Editing a minibinder against a histidine phosphatase family protein

Our target was a histidine phosphatase family protein from Paracoccaceae.

Target sequence: MRRLILMRHAKSSWSDPEQRDLDRPLNRRGRRGAGLIGRWLKSKGYEPDHALVSNARRAQETWSRVVEKIGGTPTTYVTELYQADTAAILAAVQRAPDVAQLLVLGHQPGIGSFARFILASPPEDAAFEKFPTGATAVIDFDAATWSEVALGSGRLHDFVVPRALE

Starting minibinder: QLTAEELLAALRAERRSERDRIGRRLAAVVRRFIDENDLGGAEEMEQNPAFVPLEDAADEFLDRAYREIDKRLQRRLRRQ

Predicted starting complex, target first:
Amino acid sequence: MRRLILMRHAKSSWSDPEQRDLDRPLNRRGRRGAGLIGRWLKSKGYEPDHALVSNARRAQETWSRVVEKIGGTPTTYVTELYQADTAAILAAVQRAPDVAQLLVLGHQPGIGSFARFILASPPEDAAFEKFPTGATAVIDFDAATWSEVALGSGRLHDFVVPRALE
Amino acid sequence: QLTAEELLAALRAERRSERDRIGRRLAAVVRRFIDENDLGGAEEMEQNPAFVPLEDAADEFLDRAYREIDKRLQRRLRRQ
């Protein structure tokens, strides 16, 4: 069995119009939300063995706050995950280290589209369809390696948004 | 002559550039509104819960704009 923890970065700042999108940081609500998700992951035992994280600042800051709760985790920062579409996210997953629990942290609309298409039976749930900042899906696969994972092959095990943890 | 992979990478880079431009313009509109109404600086904006609706509106607009950019990219890829 392989488990994917799929996460959208937390809320980001709009306060500096001179920043590149790549450099846009979290805002205060985003920092708190990432911490809530980190505590939730820890409490559930959803502790990844490796993380693939977009190189965007807001993704790195989200991951930093999660790591504060779950502990040090081998991490690869992946340029191709920055605002990636479904195909790019799938490629990153299929090339991941062959660990039991993998985390992928990315951006909308690609991350939410990937979440819907990777599931055999995506839920009819408004929060899942929106996949707001900080949304986190835990998805199980009957796969021996990550390279075997295909669209439509996952089962949704758990899903949370930061607002539900406030 | 570009390979299919090089073409796809170039189109994805163009998408990222368009998203960046829209994001920066949106941030400028938000900042201008704050300045014109004497609502404080960037740090005060992040600490004041009265700005939560403005931040949420900006996020919602960007999500919709990003989806439209993705539709345009998908249409261009189908033509290739």

All the structures were predicted, and every effect on binding was computed from them rather than measured.

We began with A42V, in the binder's second helix, and predicted affinity was essentially unchanged. Alanine had rested against the target's S15, and the larger valine did the same. The binder's V30 also picked up a contact with the target's W14, but with no clear benefit, so the starting design remained the current lead.

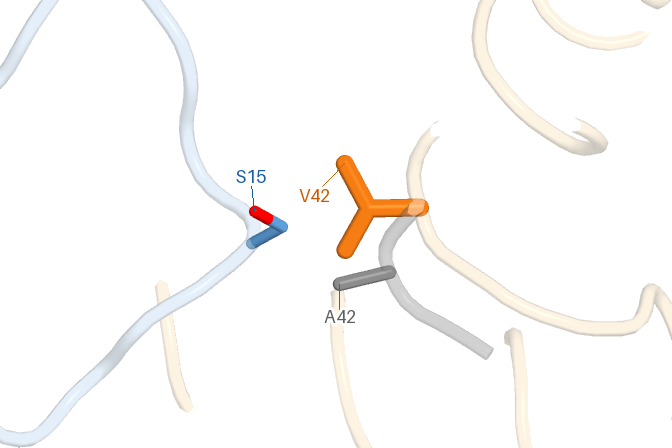
A42V beside the target's S15, with the old side chain in gray, the new one in orange and the target in blue. The close-ups each come from a single predicted structure, whose polar contacts are dashed; some don't hold up in repeat predictions, and the text doesn't count them.

The second step, A27T+E46I, was predicted to impair binding severely. In the first helix, A27 had sat against the target's W14 and P17. In the second, E46 had leaned on the target's N27 and formed a salt bridge with its R31. The variant could not be placed on the target with any confidence, so we had no new contacts to read. Isoleucine cannot pair with an arginine as glutamate does, and both new side chains branch close to the backbone, which can be awkward in a helix. Either edit might have been responsible, and neither was kept.

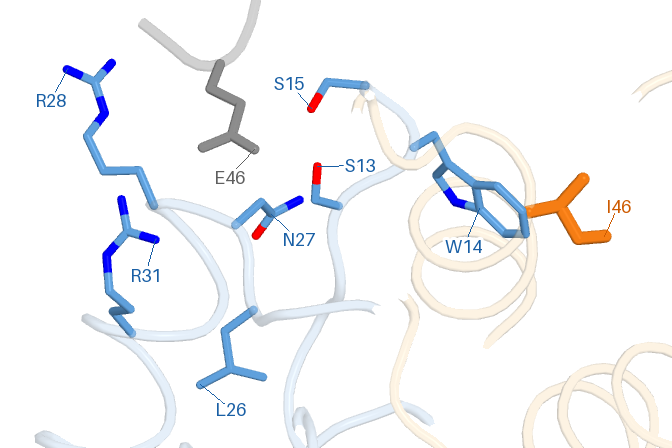
E46I, with the variant laid onto the earlier design's pose, near target residues including N27, R28 and R31.

With P53A, in the third helix, predicted affinity was much higher. Neither proline nor alanine held a steady contact with the target, yet the interface shifted. The binder's V30 settled against the target's W14 and P17, and the binder's R31 formed a salt bridge with the target's E18. Meanwhile the binder's R15 lost its salt bridge to the target's D85, and its R16 and D20 gave up contacts too. Proline lacks the amide hydrogen used in helical hydrogen bonds and restricts the backbone, so removing it may have let the helices seat themselves better. This became the current lead.

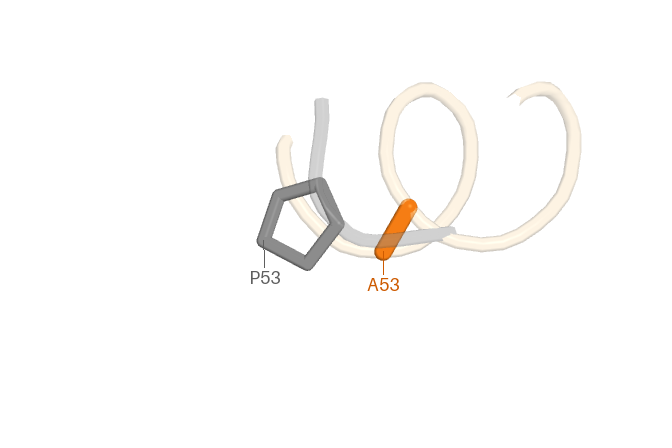
P53A, with no target residue close enough to be drawn.

Next came G23I, which was expected to give a stronger binder. Glycine had offered the target nothing from this spot in the first helix, whereas isoleucine reached the target's D21. Elsewhere, the binder's E46 gained a hydrogen bond to the backbone of the target's R28. The larger side chain probably filled unused space, and replacing a flexible glycine may also have steadied the helix. We carried G23I forward.

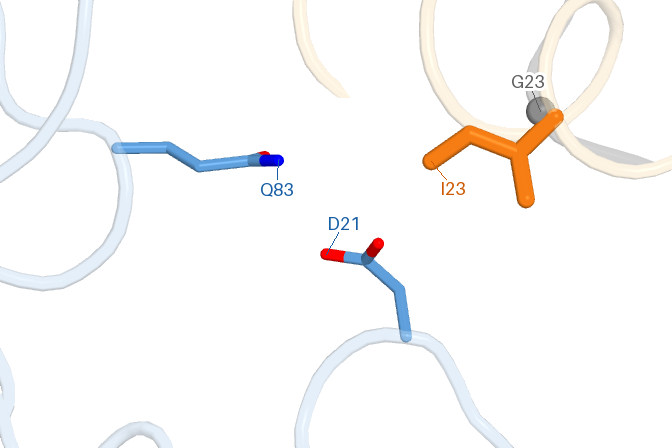
G23I with the target's D21 and Q83.

Q74H left predicted binding about where it was. Far along the third helix, neither glutamine nor histidine engaged the target in any lasting way, so there was little to gain or lose. The current lead kept its glutamine.

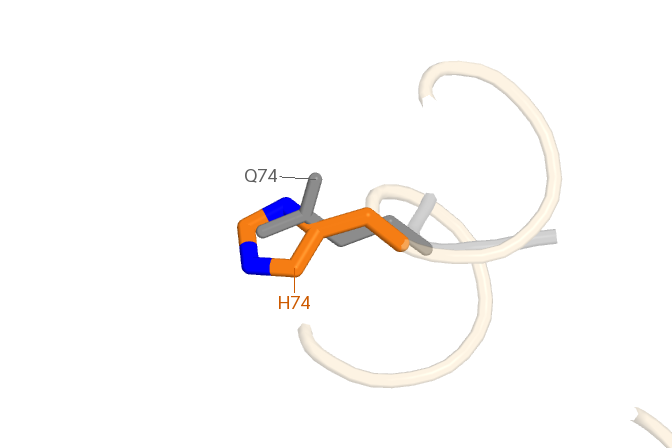
Q74H, with no target residue within drawing range.

The pair R19K+E55Y came out far behind in the prediction. In the first helix, R19 had hydrogen bonded to the target's Q83 and lain against it, while the shorter lysine only grazed Q83 and P109. In the third helix, E55 had tied several parts of the target together, resting on W14, hydrogen bonding to its backbone and to N27, and forming a salt bridge with R29. Tyrosine still lay against W14 and added packing and a backbone hydrogen bond at the target's S15, but the glutamate's polar links were gone. The binder's F51 also came away from W14, and new salt bridges elsewhere did not make up the difference. Losing the network around E55 was a plausible cause, although the lysine may have shared the blame. Both edits were dropped.

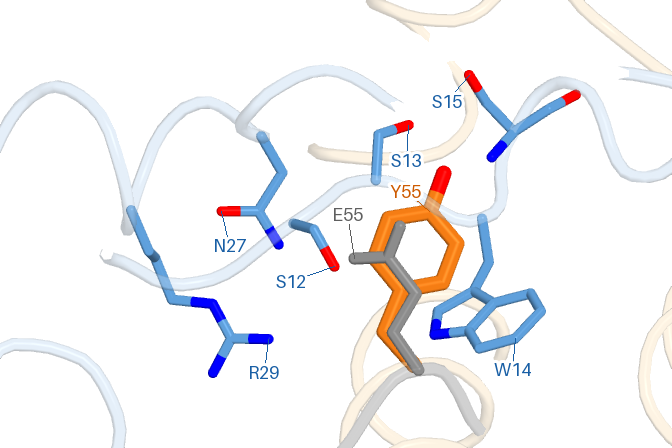
E55Y among target residues including W14, S15, N27 and R29.

Back in the second helix, A42M made no real difference to predicted affinity. Alanine by now only brushed the target's S15, and methionine packed against it more fully. The binder's E46 switched its salt bridge from the target's R28 to the target's R31, while the binder's E55 lost its bridge to the target's R29. These changes may have offset one another. As with valine, extra bulk here brought no advantage, and alanine stayed.

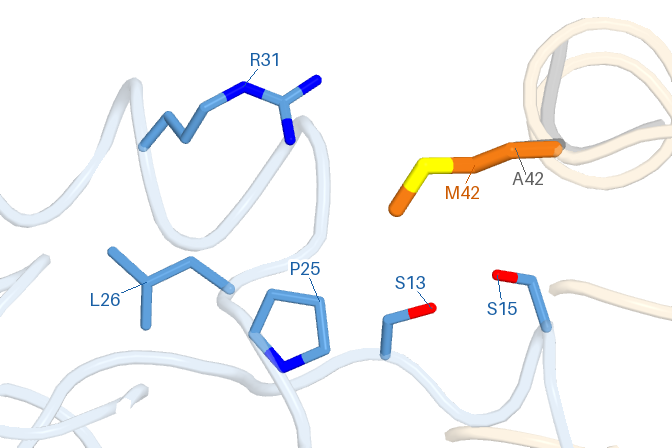
A42M near target residues including S13, S15 and R31.

E60Y, in the third helix, came out level in the prediction. Glutamate had formed a salt bridge with the target's K130, and tyrosine found no steady partner. The bridge between the binder's D63 and the target's R8 disappeared as well. Ion pairs exposed to water often contribute little, which might explain why these losses were tolerated. The edit was not adopted.

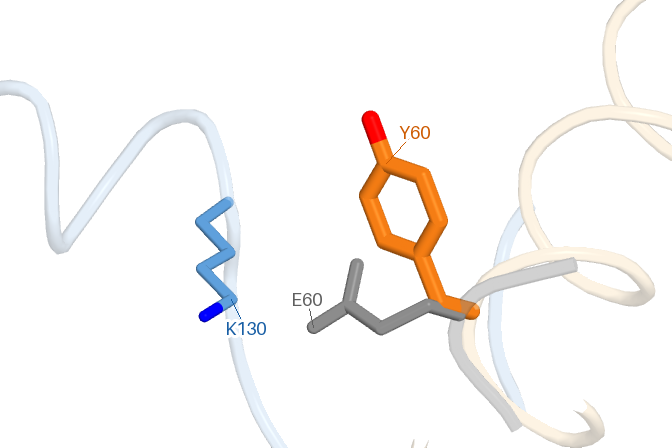
E60Y and the target's K130.

The following step, A27Q+Y66G, was predicted to improve binding. Where alanine had touched only the target's P17, glutamine lay against both W14 and P17 and hydrogen bonded to the backbone of the target's P17 and Q19. Glutamine suits such a loop, since its carbon stem can pack while its amide tip meets exposed backbone. In the third helix, trading tyrosine for glycine removed most of the contact with the target's P109, and the binder's R19, V30 and R31 also shed some packing. The new hydrogen bonds offered the most direct explanation, but the edits were never tested separately, and removing the tyrosine could have helped the fit. Both went into the current lead.

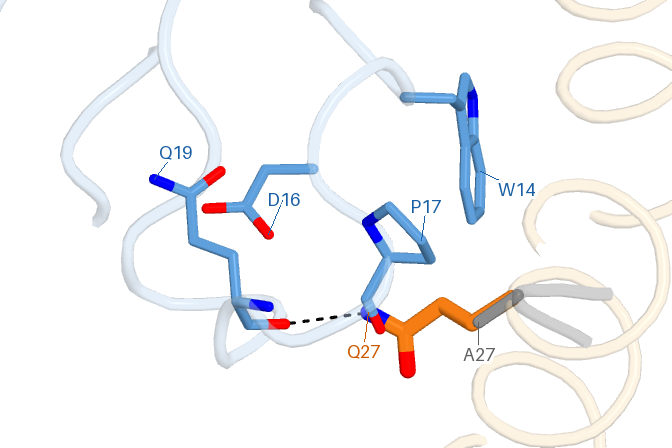
A27Q with the target's W14, D16, P17 and Q19.

Predicted affinity was lower with D70I. Aspartate, in the third helix, had only skimmed the target's P109, and isoleucine packed against it, which might have looked like progress. But the binder's R15 lost its packing on the target's D85, and the binder's R19, while regaining contact with the target's Q83, came close to the target's R58. Bringing those positive charges together, with less negative charge on the binder, may have cost more than the new packing earned. We kept the aspartate.

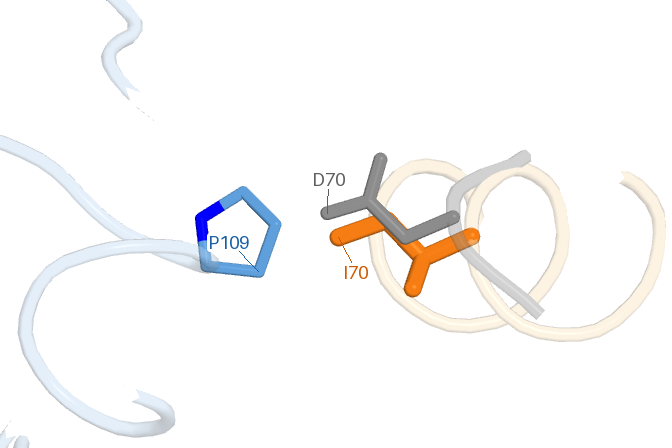
D70I beside the target's P109.

A4R neither improved nor impaired predicted binding. This position, near the start of the first helix, had no regular contact with the target, and even a long, charged arginine found none. The current lead was unchanged.

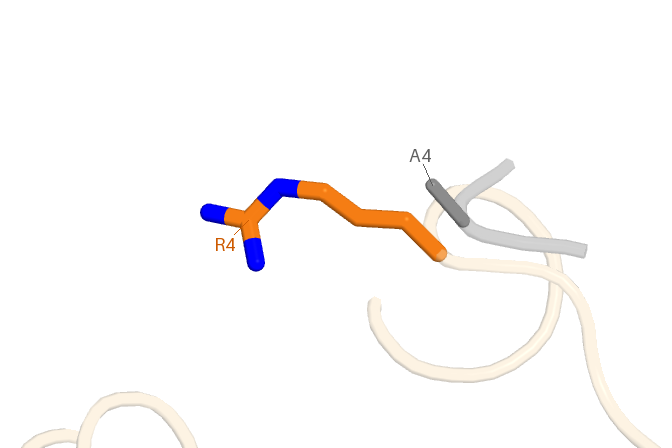
A4R, with no target residue near enough to show.

With E60A, predicted affinity again held steady. In the current lead, this glutamate no longer had a stable link to the target's K130, and alanine made no contact either. Taken with the earlier tyrosine, this suggested that the acid was dispensable, though E60 stayed in place.

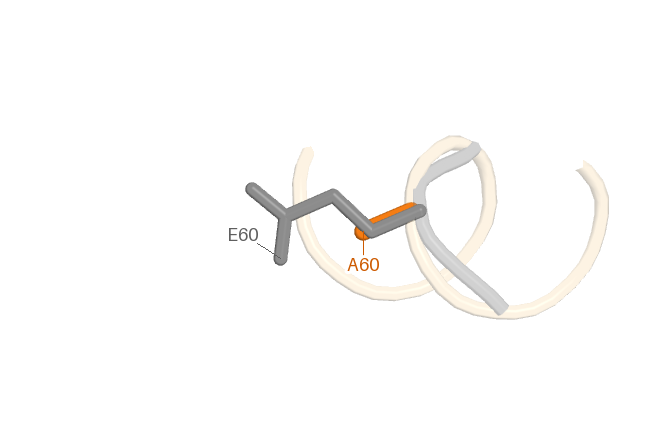
E60A, with no target residue close enough to appear.

R19T+I34N, both in the first helix, was expected to bind about as well as the current lead. R19 was by then only brushing the target's Q83, Q108 and P109, and threonine kept a faint touch on Q83. I34 had packed against the target's P17, whereas asparagine merely grazed S15 and P17. The binder's V30 regained contact with P17, perhaps covering for the isoleucine. Arginine thus seemed unnecessary at position 19 in this background, though that could not settle its role in R19K+E55Y, where it had started with a hydrogen bond to lose. Neither edit was retained.

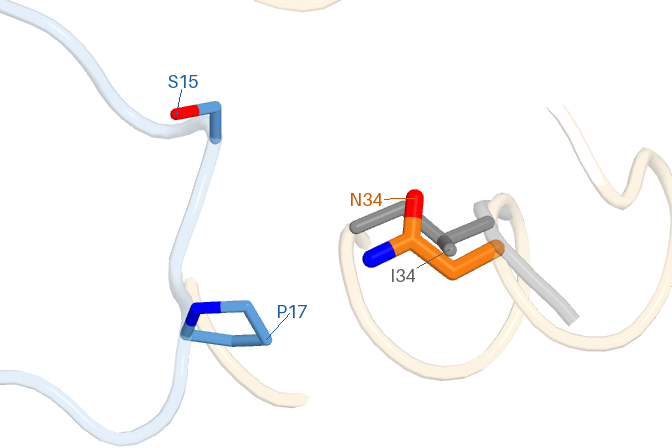
I34N near the target's S15 and P17.

For Q1G, the prediction was a tie. Neither residue engaged the target from the binder's N-terminal tip, and we left the glutamine there.

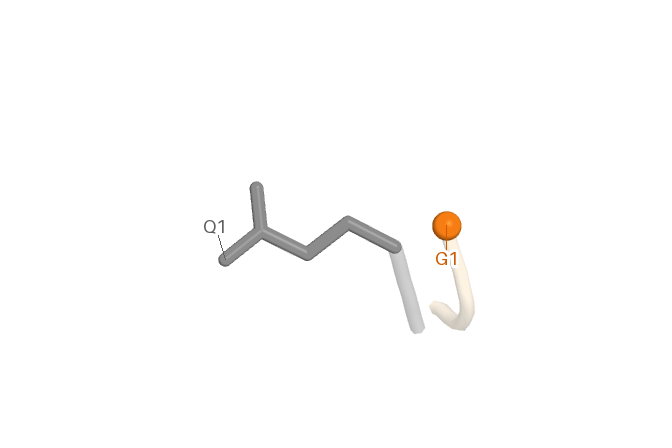
Q1G, with no target residue in drawing range.

E5A had no appreciable effect on predicted affinity. Glutamate and alanine alike stayed clear of the target at this early position in the first helix, and the edit was set aside.

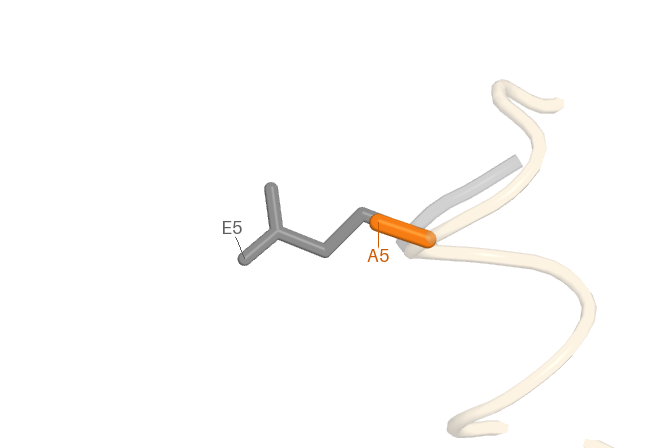
E5A, with no target residue close enough to be shown.

The combination E5A+M45H also ran even with the current lead in the prediction. Position 5 again made no contact. In the second helix, methionine had rested on the target's S15, and histidine preserved that contact while adding a hydrogen bond to the serine. Such a bond may simply replace one with water, yielding little net gain. We took neither edit forward.

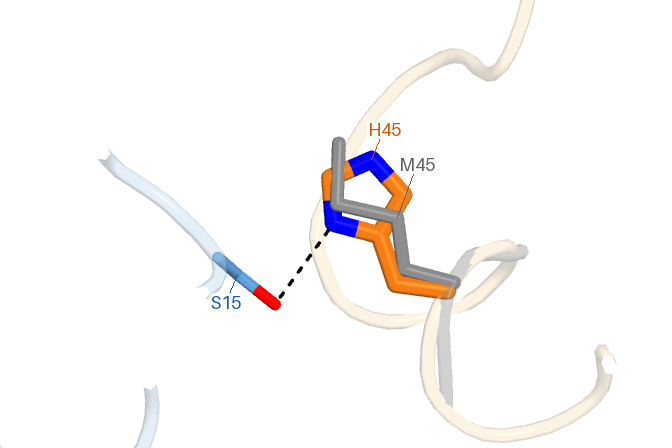
M45H, from E5A+M45H, beside the target's S15.

R67M, in the third helix, left predicted affinity much the same. Arginine had donated a hydrogen bond to the backbone of the target's K130, while methionine, which has no such donor, only brushed the target's P109. That bond appeared to matter little, but with nothing gained, R67 remained.

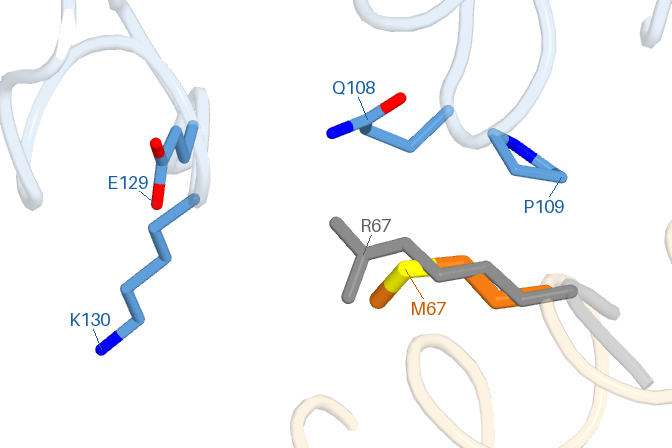
R67M with the target's Q108, P109, E129 and K130.

M45H on its own came out neither ahead nor behind in the prediction. Histidine once more packed where methionine had and hydrogen bonded to the target's S15. This agreed with the paired result and gave no sign that E5A had been masking a benefit. The current lead stood.

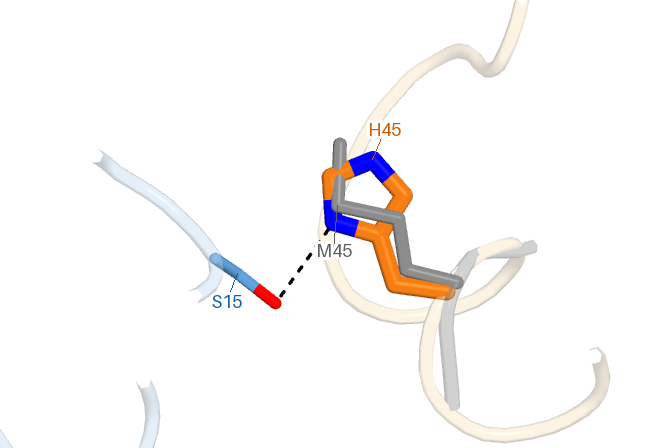
M45H alone, beside the target's S15.

The best design overall therefore carried P53A+G23I+A27Q+Y66G. Its interface was modelled with confidence, and it was expected to be a much stronger binder than the starting design.

Final sequence: QLTAEELLAALRAERRSERDRIIRRLQAVVRRFIDENDLGGAEEMEQNPAFVALEDAADEFLDRAGREIDKRLQRRLRRQ

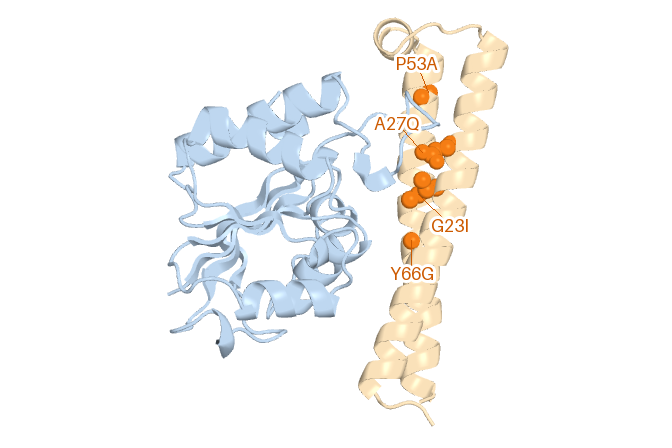
The whole final complex, with the target in pale blue, the binder in pale orange and the side chains that differ from the start as orange spheres.

So what did the predictions favor against this target? The centre of the interface was the target's loop around W14 and P17. The binder's I23, L26, V30, A58 and L62 gave W14 a nonpolar surround, with isoleucine preferred over glycine at 23. Q27 added packing and backbone hydrogen bonds, although its benefit was seen only together with G66. Just outside the contact surface, alanine was strongly preferred over proline at 53.

Around that centre, the favored design matched the target's charges. The binder's acidic E46, D56, D59 and D63 faced the target's R28, R29, K11 and R8, while E55 hydrogen bonded to the target's N27 and the W14 backbone. The binder's basic R12 and R31 met the target's D85 and E18. Most of these positions were never edited, so their importance was inferred from contacts alone.

The predictions argued against A27T+E46I and R19K+E55Y, each of which replaced a well-connected glutamate along with another residue, and against isoleucine at 70. They were largely indifferent to the edits tried at binder positions 1, 4, 5, 42, 45, 60, 67 and 74. What they favored was a snug fit around the target's W14, polar partners for the neighboring backbone, and acidic side chains facing the target's basic patch.